The binder covers a largely helical surface of an ImmA/IrrE family metallo-endopeptidase from Kocuria, where the N-terminal segment and a leucine-rich helix form a hydrophobic patch bordered by glutamates and arginines.

Target sequence: MFDPWEIIHETPQLSVHVTRLEGMAGCTDGRGRIWLDDRLTEIEKRCALTHELLHILRRHDGHQDDAAEAQIREETARVLVPMAALQEHAGEQISLWALAEDLHVTEAVLRDRLNTASAGEWEVLRVA

Starting minibinder, 64 residues: NKIDIKKNPAAAAFLRIFIALYIRKNGLSEEVPEEVKKKAEKKGYTAEEIKKVYKEVVKFVEAQ

In silico complex, binder last:
């Protein structure tokens, strides 16, 4: 399972600051500083931190357009919810919120993964 | 990120991010740095897989 906190631990130039944020779960300066809202759950922090790390990876140091944000959301979802994880639960009768809990992601991240799955990926999941 | 390593997708994601950040801090090198080799070996990667992933990430960083 991908652990963004391991990246923080192994990368001294990165810092995470848990503080009150207005209207957002997290943000970054695109270089090494990450802020996460202090109201987030641990699952929410895991998702938000991954999202901000991917912004840093792409050197996003300010406002990004809708297409760039959508690309980061898709990448975040693919990092956190790999195909193997979906296959393990294929054919199970569980709600999206229960599946998101089992995968340690937010429902939003799980929806992003499912909404961006390719036709080939859906075929694999249907026959599993 | 076009190449998914079959062994462990989470370790692949970790390694690509780790290498990109390492290169930004320490600069590019033609050889895979020792610290990168150690981290990748702990994740179960072979020397050949490490070289492949490293080259892929170098291309990504250079394109930025």
């Amino acid at each position: 399972m991908f652990d963004p906190w391991e990246i923080i631990h192994e990368t001294p130039q990165l810092s995470v600051h848990v503080t009150r944020l207005e209207g957002m779960a997290g943000c970054t300066d695109g270089r090494g500083r990450i802020w996460l809202d202090d109201r987030l759950t641990e699952i929410e922090k895991r998702c938000a931190l991954t999202h901000e790390l991917l912004h840093i990876l792409r050197r996003h140091d300010g406002h990004q357009d809708d297409a760039a944000e959508a690309q980061i959301r898709e990448e975040t979802a693919r990092v956190l919810v790999p195909m193997a994880a979906l296959q393990e639960h294929a054919g199970e009768q569980i709600s999206l919120w229960a599946l998101a809990e089992d995968l340690h992601v937010t429902e939003a991240v799980l929806r992003d993964r499912l909404n961006t799955a390719s036709a080939g990926e859906w075929e694999v999941l249907r026959v599993a | 990120n076009k190449i998914d390593i079959k062994k462990n997708p989470a370790a692949a994601a970790f390694l690509r991010i780790f290498i990109a950040l390492y290169i930004r801090k320490n600069g590019l090198s033609e050889e895979v740095p020792e610290e990168v080799k150690k981290k990748a070996e702990k994740k179960g990667y072979t020397a050949e897989e490490i070289k492949k992933v490293y080259k892929e990430v170098v291309k990504f960083v250079e394109a930025q």

The binder's first helix makes most of the contacts. Its Ala10, Ala13, Phe14 and Ile17 gather around target Phe2, while its Arg24 and Lys25 reach target Leu57 and Gln13, respectively. From the second helix, Lys39 and Lys43 form salt bridges with target Glu10 and Glu6, and from the third, Phe60 rests on target Leu57.

All structures and outcomes are computed, with each effect judged by a prediction model's score for the interface and nothing measured in a lab. Each variant is built on and compared with the baseline, the best design so far.

Binder Leu28 to Ile is superior by the score and becomes the baseline. Neither side chain holds a steady target contact from this loop position, and binder Phe14 loses its contact with target Phe2, so the contacts do not explain the gain.

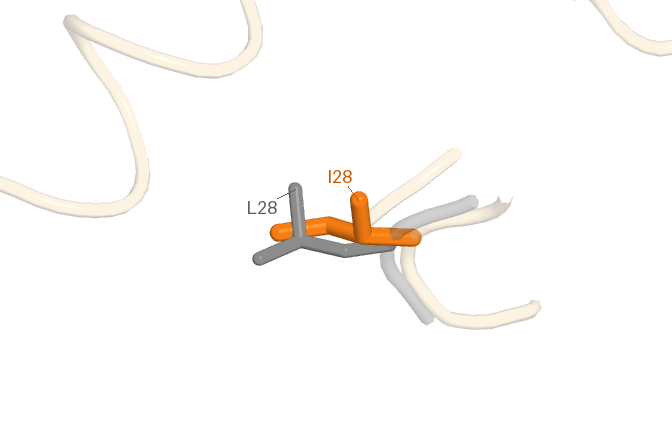
Binder Leu28 to Ile, old side chain gray and new orange; target residues, blue in other close-ups, are too distant to be drawn. Here and below, any dashes link polar atoms that lie close in one sampled model; only those that persist from model to model count as bonds in the text.

With binder Ile17 to Leu and Arg24 to Glu, predicted affinity decreases sharply. In the baseline, Ile17 lies against target Phe2 and Ile7, and Arg24 hydrogen-bonds to the backbone of target Ile56 and Leu57, close to the like charge of target Arg59. The variant cannot be placed reliably, and the two effects cannot be separated.

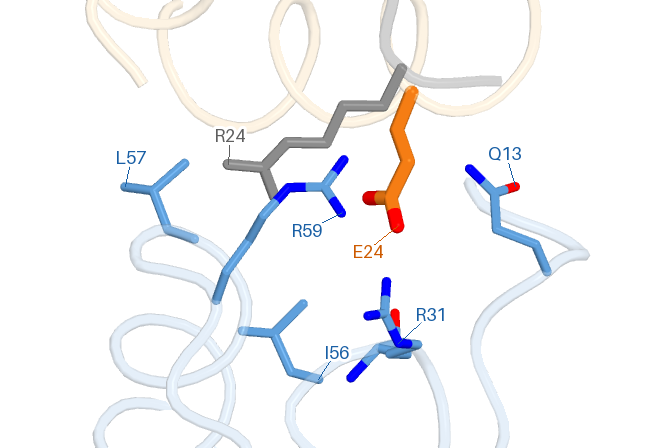
Binder Arg24 to Glu, laid onto the earlier pose, with target Gln13, Arg31, Ile56, Leu57 and Arg59.

Binder Ala20 to Leu with Gln64 to His is predicted to destabilize the complex greatly. Ala20 sits against target Leu57, while Gln64 only grazes target Leu57 and Arg58. No dependable pose emerges for the variant. Leucine may be too bulky for the space alanine occupies, though neither substitution is tested alone.

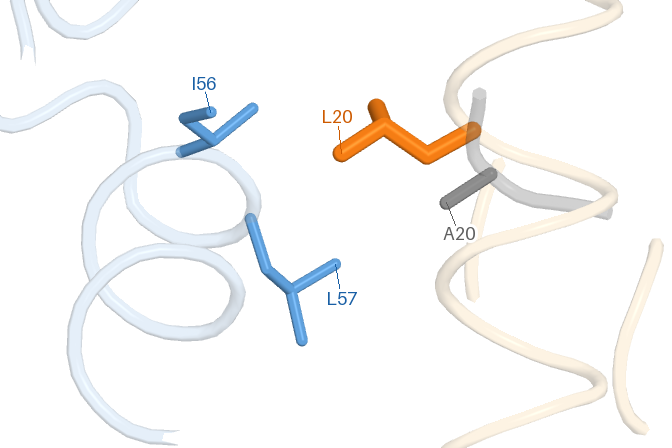
Binder Ala20 to Leu beside target Ile56 and Leu57.

Binder Ile17 to Tyr is far inferior by the score. Isoleucine touches target Phe2 and Ile7, whereas tyrosine keeps Phe2 and hydrogen-bonds to the backbone of target Met1 and Asp3 in a different pose. The large, rigid ring probably does not fit the original arrangement.

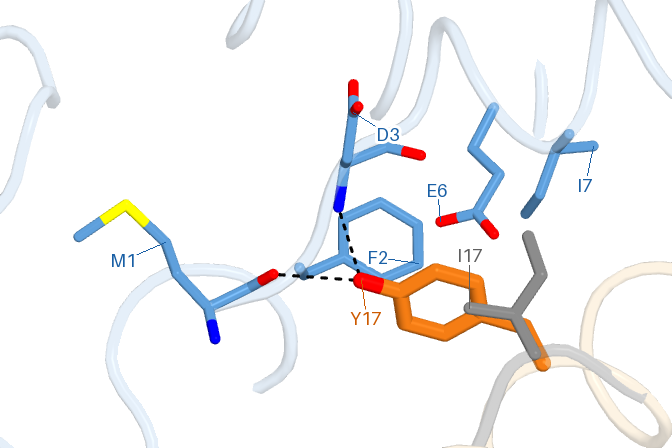
Binder Ile17 to Tyr, with the old binder laid onto the new pose, near target Met1, Phe2, Asp3 and Ile7.

Pairing binder Phe14 to Tyr with Phe60 to Glu greatly decreases predicted affinity. Baseline Phe14 contacts target Glu6, Ile7 and Glu10, and binder Phe60 covers target Leu57 and Arg58. The variant's placement is uncertain. An added hydroxyl at the interface or a charge beside a leucine could each be costly.

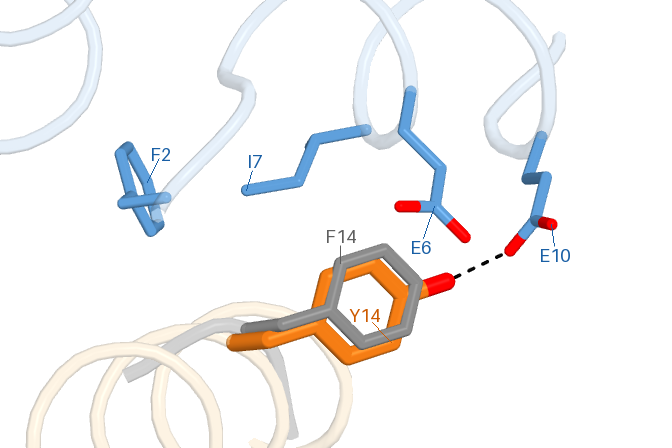
Binder Phe14 to Tyr among target Phe2, Glu6, Ile7 and Glu10.

Binder Ala13 to Val is predicted to destabilize the complex severely. Valine keeps target Phe2 and adds Val79, but binder Ile17 loses target Phe2 and binder Arg24 stops packing against target Leu57. The branched side chain may wedge the helix away from the surface.

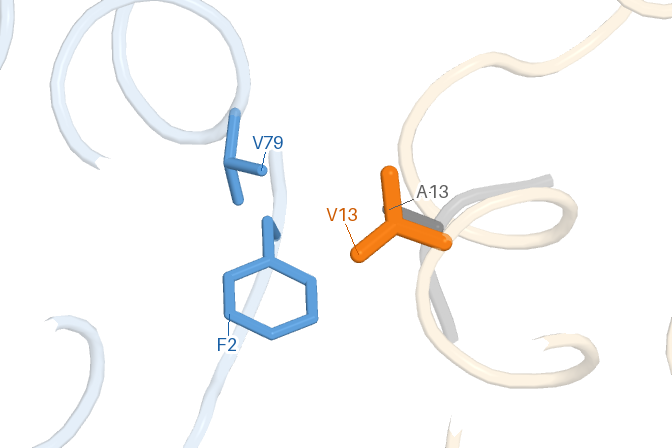
Binder Ala13 to Val next to target Phe2 and Val79.

With binder Lys25 to Phe, predicted affinity increases, and the substitution is carried forward. Lysine meets only target Gln13, while the ring lies among target Thr11, Gln13, Leu14, Arg31 and Gly32. Binder Ile17 gains target Leu54 and Val79, and binder Phe14 regains target Phe2, although binder Leu21 leaves target Thr11. Filling this niche between loops seems to seat the whole helix more closely.

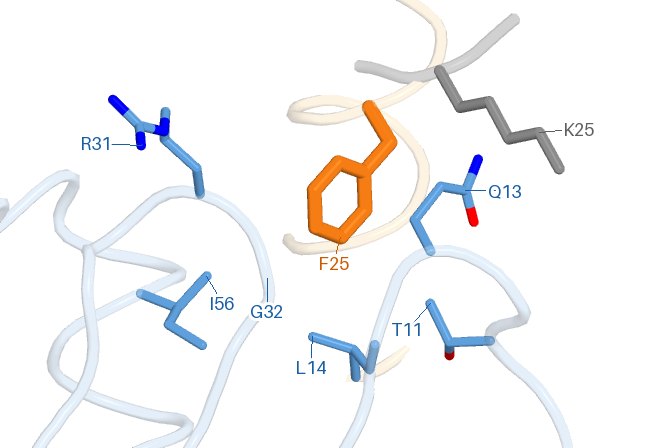
Binder Lys25 to Phe with target Thr11, Gln13, Leu14, Arg31 and Gly32.

The variant with binder Phe25 to Asn and Asn26 to Val is far inferior by the score. Of the ring's partners, Asn25 keeps only target Gln13, and Val26 gives up a faint contact with that same residue. The emptied niche is the likelier cause, but the pair does not isolate it.

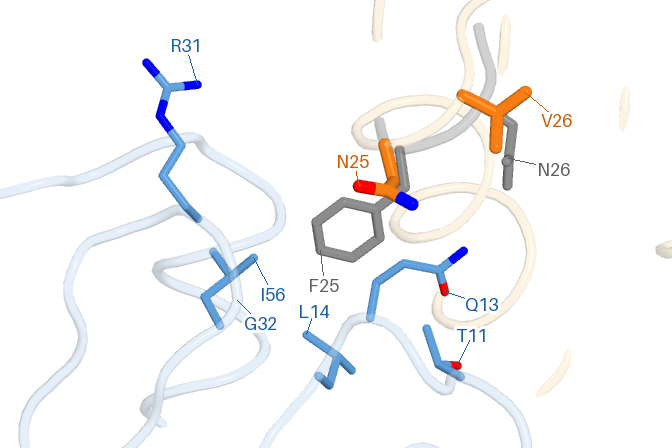
Binder Phe25 to Asn and Asn26 to Val near target Thr11, Gln13, Leu14 and Arg31.

Binder Ile17 to Thr decreases predicted affinity. Threonine still touches target Phe2 and Ile7 but no longer reaches Leu54, Leu57 or Val79. This hydrophobic hollow appears to prefer a longer, nonpolar side chain.

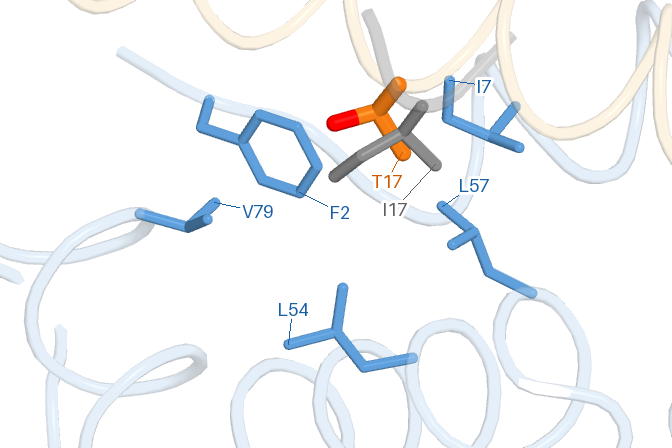
Binder Ile17 to Thr with target Phe2, Ile7, Leu54, Leu57 and Val79.

Binder Phe25 to Ser is predicted to destabilize the complex strongly. Serine merely brushes target Gln13, leaving the ring's other partners behind. Binder Phe14 also loses target Phe2, and binder Ile17 loses target Leu54 and Val79, suggesting that the ring supports packing farther along the helix.

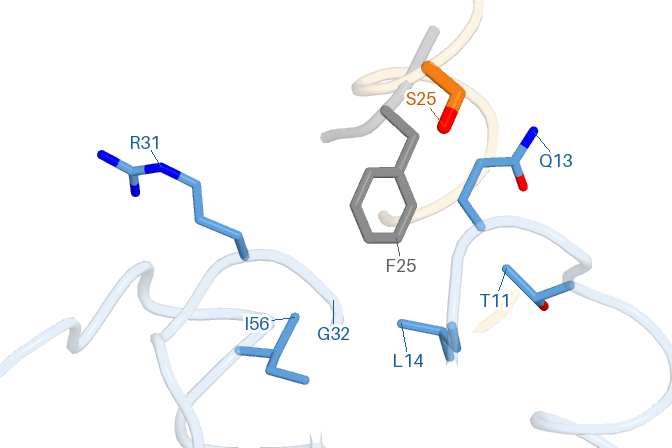
Binder Phe25 to Ser facing target Thr11, Gln13, Leu14, Arg31 and Gly32.

When binder Phe25 to Ser comes with Asn26 to Gln, predicted affinity decreases steeply. Ser25 hydrogen-bonds to target Gln13, which Gln26, like the asparagine before it, only skims. The polar bond apparently cannot replace the ring's broad packing.

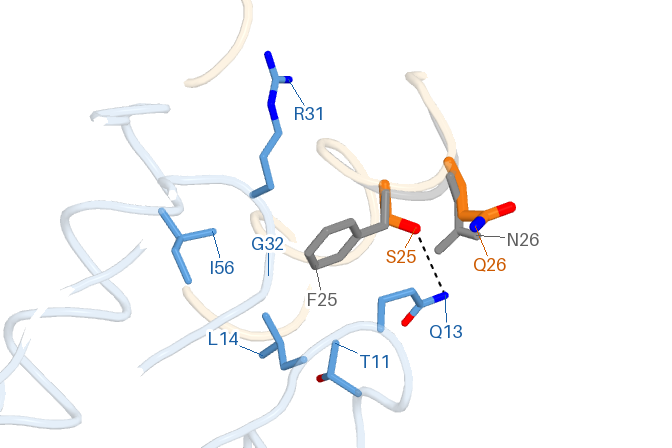
Binder Phe25 to Ser and Asn26 to Gln near target Thr11, Gln13, Leu14 and Arg31.

Binder Asn26 to Tyr leaves predicted affinity about the same and is not kept. Tyrosine turns a glancing contact with target Gln13 into packing and a hydrogen bond. Losses elsewhere, including binder Ala13 against target Phe2, may offset this.

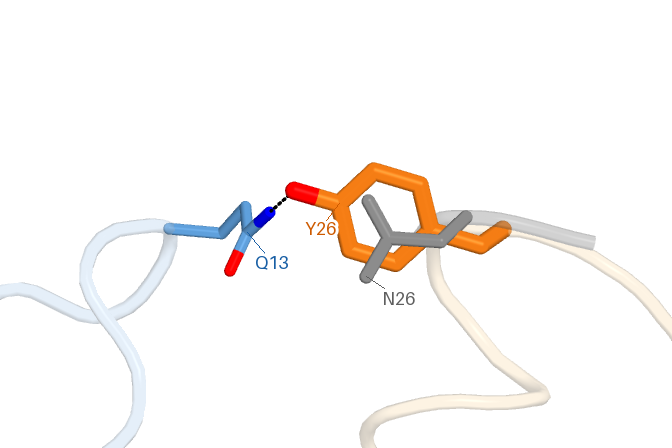
Binder Asn26 to Tyr beside target Gln13.

Together, binder Pro9 to Ser and Ala63 to Ser are inferior by the score. Pro9 rests on target Pro82, which Ser9 hardly reaches, and binder position 63 has no lasting target contact in either form. Reduced packing at this edge is a plausible cause, though an effect of Ser63 on the binder's own helix is not excluded.

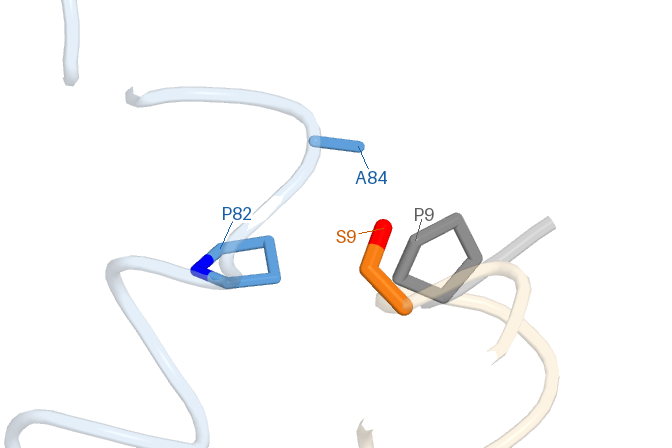
Binder Pro9 to Ser near target Pro82 and Ala84.

Binder Phe18 to His brings a large decrease in predicted affinity. Phenylalanine lies against target Glu10, whereas histidine makes only marginal contact with target Glu10 and Thr11. Binder Phe14, Ile17 and Leu21 also lose contacts, so the smaller, more polar ring may loosen the surrounding packing.

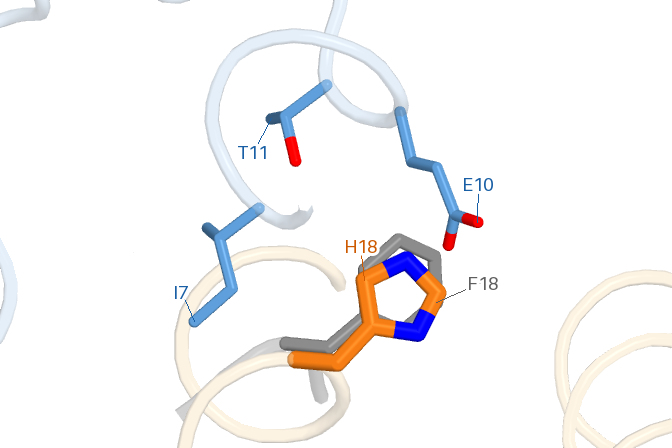
Binder Phe18 to His with target Ile7, Glu10 and Thr11.

Binder Phe25 to Leu with Lys43 to Ile is far inferior by the score. Leu25 retains target Gln13 and Leu14 but misses Thr11, Arg31 and Gly32. Ile43 forfeits the salt bridge to target Glu6, which binder Lys39 takes up. Either the underfilled niche or the removed charge could contribute.

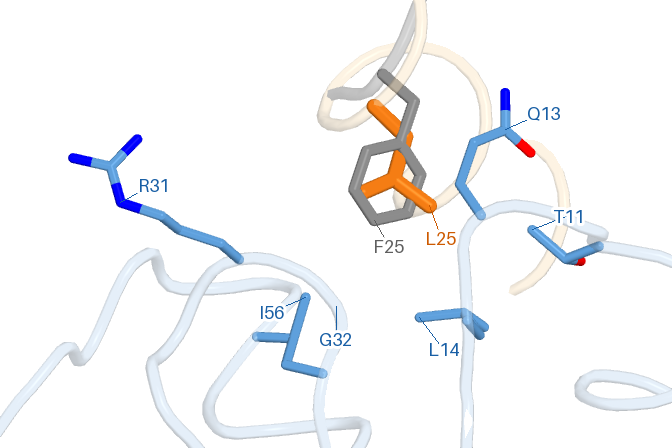
Binder Phe25 to Leu with target Thr11, Gln13, Leu14, Arg31 and Gly32.

Binder Arg24 to Val with Glu49 to Asp is predicted to stabilize the complex, and both enter the baseline. In the outgoing baseline, Arg24 hydrogen-bonds to the backbone of target Gly30 but lies against the positively charged target Arg59. Val24 instead meets target Leu57, and binder Leu21 gains target Leu53. Binder position 49 has no steady target contact before or after. Trading charge repulsion for nonpolar packing may explain the gain, but the credit belongs to the pair.

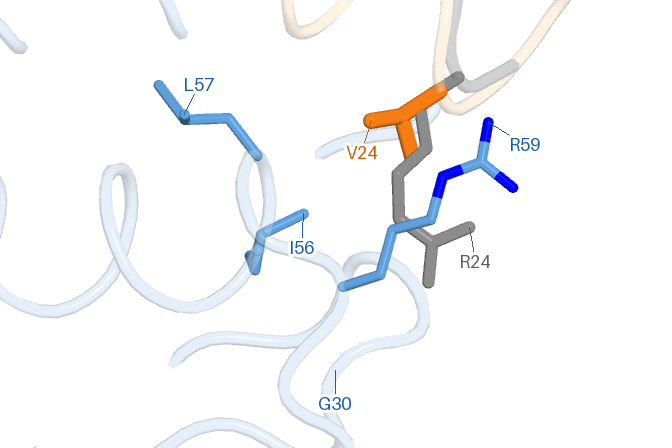
Binder Arg24 to Val with target Gly30, Ile56, Leu57 and Arg59.

With binder Ala10 to Met and Ile23 to Glu, predicted affinity decreases greatly. Ala10 nestles against target Met1 and Phe2, whereas Met10 meets target Thr11 in a shifted pose. Binder position 23 loses its slight contact with target Arg59. Methionine may be too long for alanine's place, although its effect is not isolated.

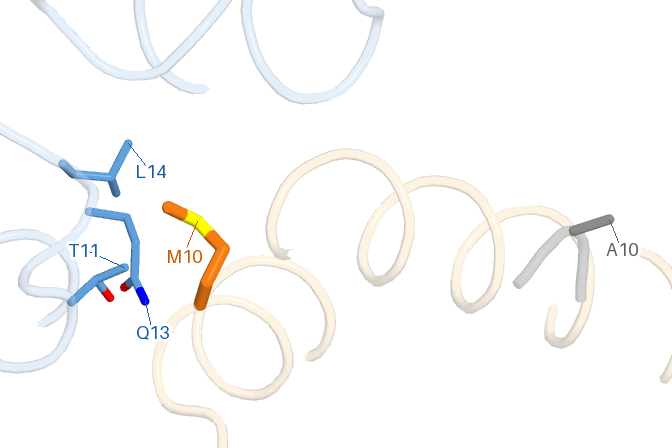
Binder Ala10 to Met, with the old binder laid onto the new pose, near target Thr11, Gln13 and Leu14.

Binder Pro9 to Glu is roughly level by the score, so proline stays. Glutamate preserves the contact with target Pro82, adds Met83 and hydrogen-bonds to the backbone of target Met83 and Ala84. Binder Gln64 meanwhile loses a hydrogen bond to target Arg58, which may cancel the benefit.

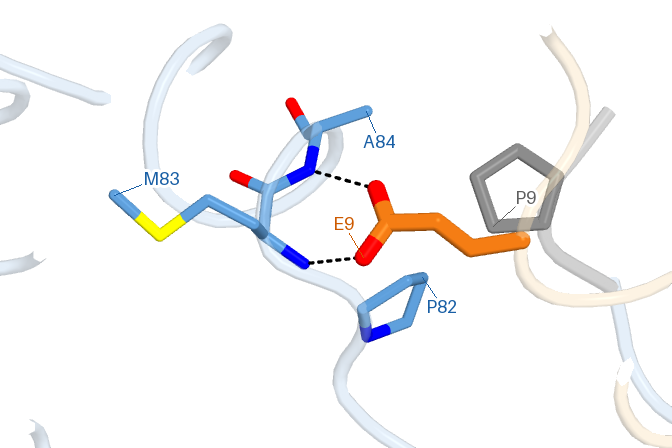
Binder Pro9 to Glu beside target Pro82, Met83 and Ala84.

Binder Ile17 to Met leaves predicted affinity essentially unchanged and is not adopted. Methionine keeps target Phe2, Ile7, Leu54 and Leu57 and exchanges Val79 for Leu53. A flexible nonpolar chain seems to fill the hollow about as well as isoleucine.

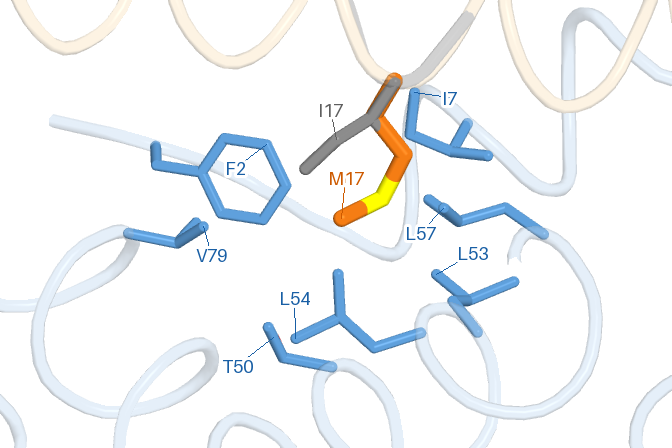
Binder Ile17 to Met among target Phe2, Ile7, Leu53, Leu54, Leu57 and Val79.

The best design overall carries Arg24 to Val, Lys25 to Phe, Leu28 to Ile and Glu49 to Asp. It is far superior to the start by the score, and its interface is predicted with confidence.

Final sequence: NKIDIKKNPAAAAFLRIFIALYIVFNGISEEVPEEVKKKAEKKGYTAEDIKKVYKEVVKFVEAQ

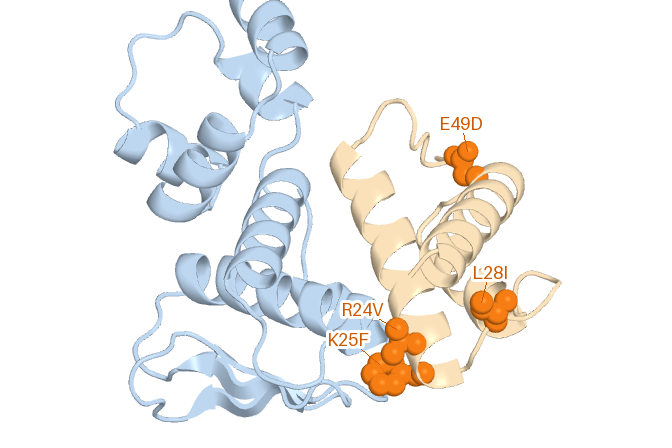
The whole final complex, target pale blue and binder pale orange, with side chains that differ from the start as orange spheres.

The predictions favor a binder helix with a closely fitted nonpolar face. The clearest preferences are phenylalanine at binder position 25, in the niche around target Leu14 and Gly32; isoleucine or methionine at 17, between target Phe2, Ile7, Leu54 and Leu57; and phenylalanine over histidine at 18, against target Glu10. Paired substitutions give less direct support for binder Val24 and Phe60 against target Leu57, binder Phe14 over target Ile7, and binder Lys43 facing target Glu6 and Glu10. At the edge, binder position 9 accepts proline or glutamate, and extra hydrogen bonds from 9 or 26 bring no clear predicted gain.

The predictions disfavor small polar residues at binder positions 17 and 25, tyrosine at 17, and extra bulk where the helix runs close to the target. Alanine is preferred to valine at binder position 13 and, on the weaker evidence of paired substitutions, to larger side chains at 10 and 20.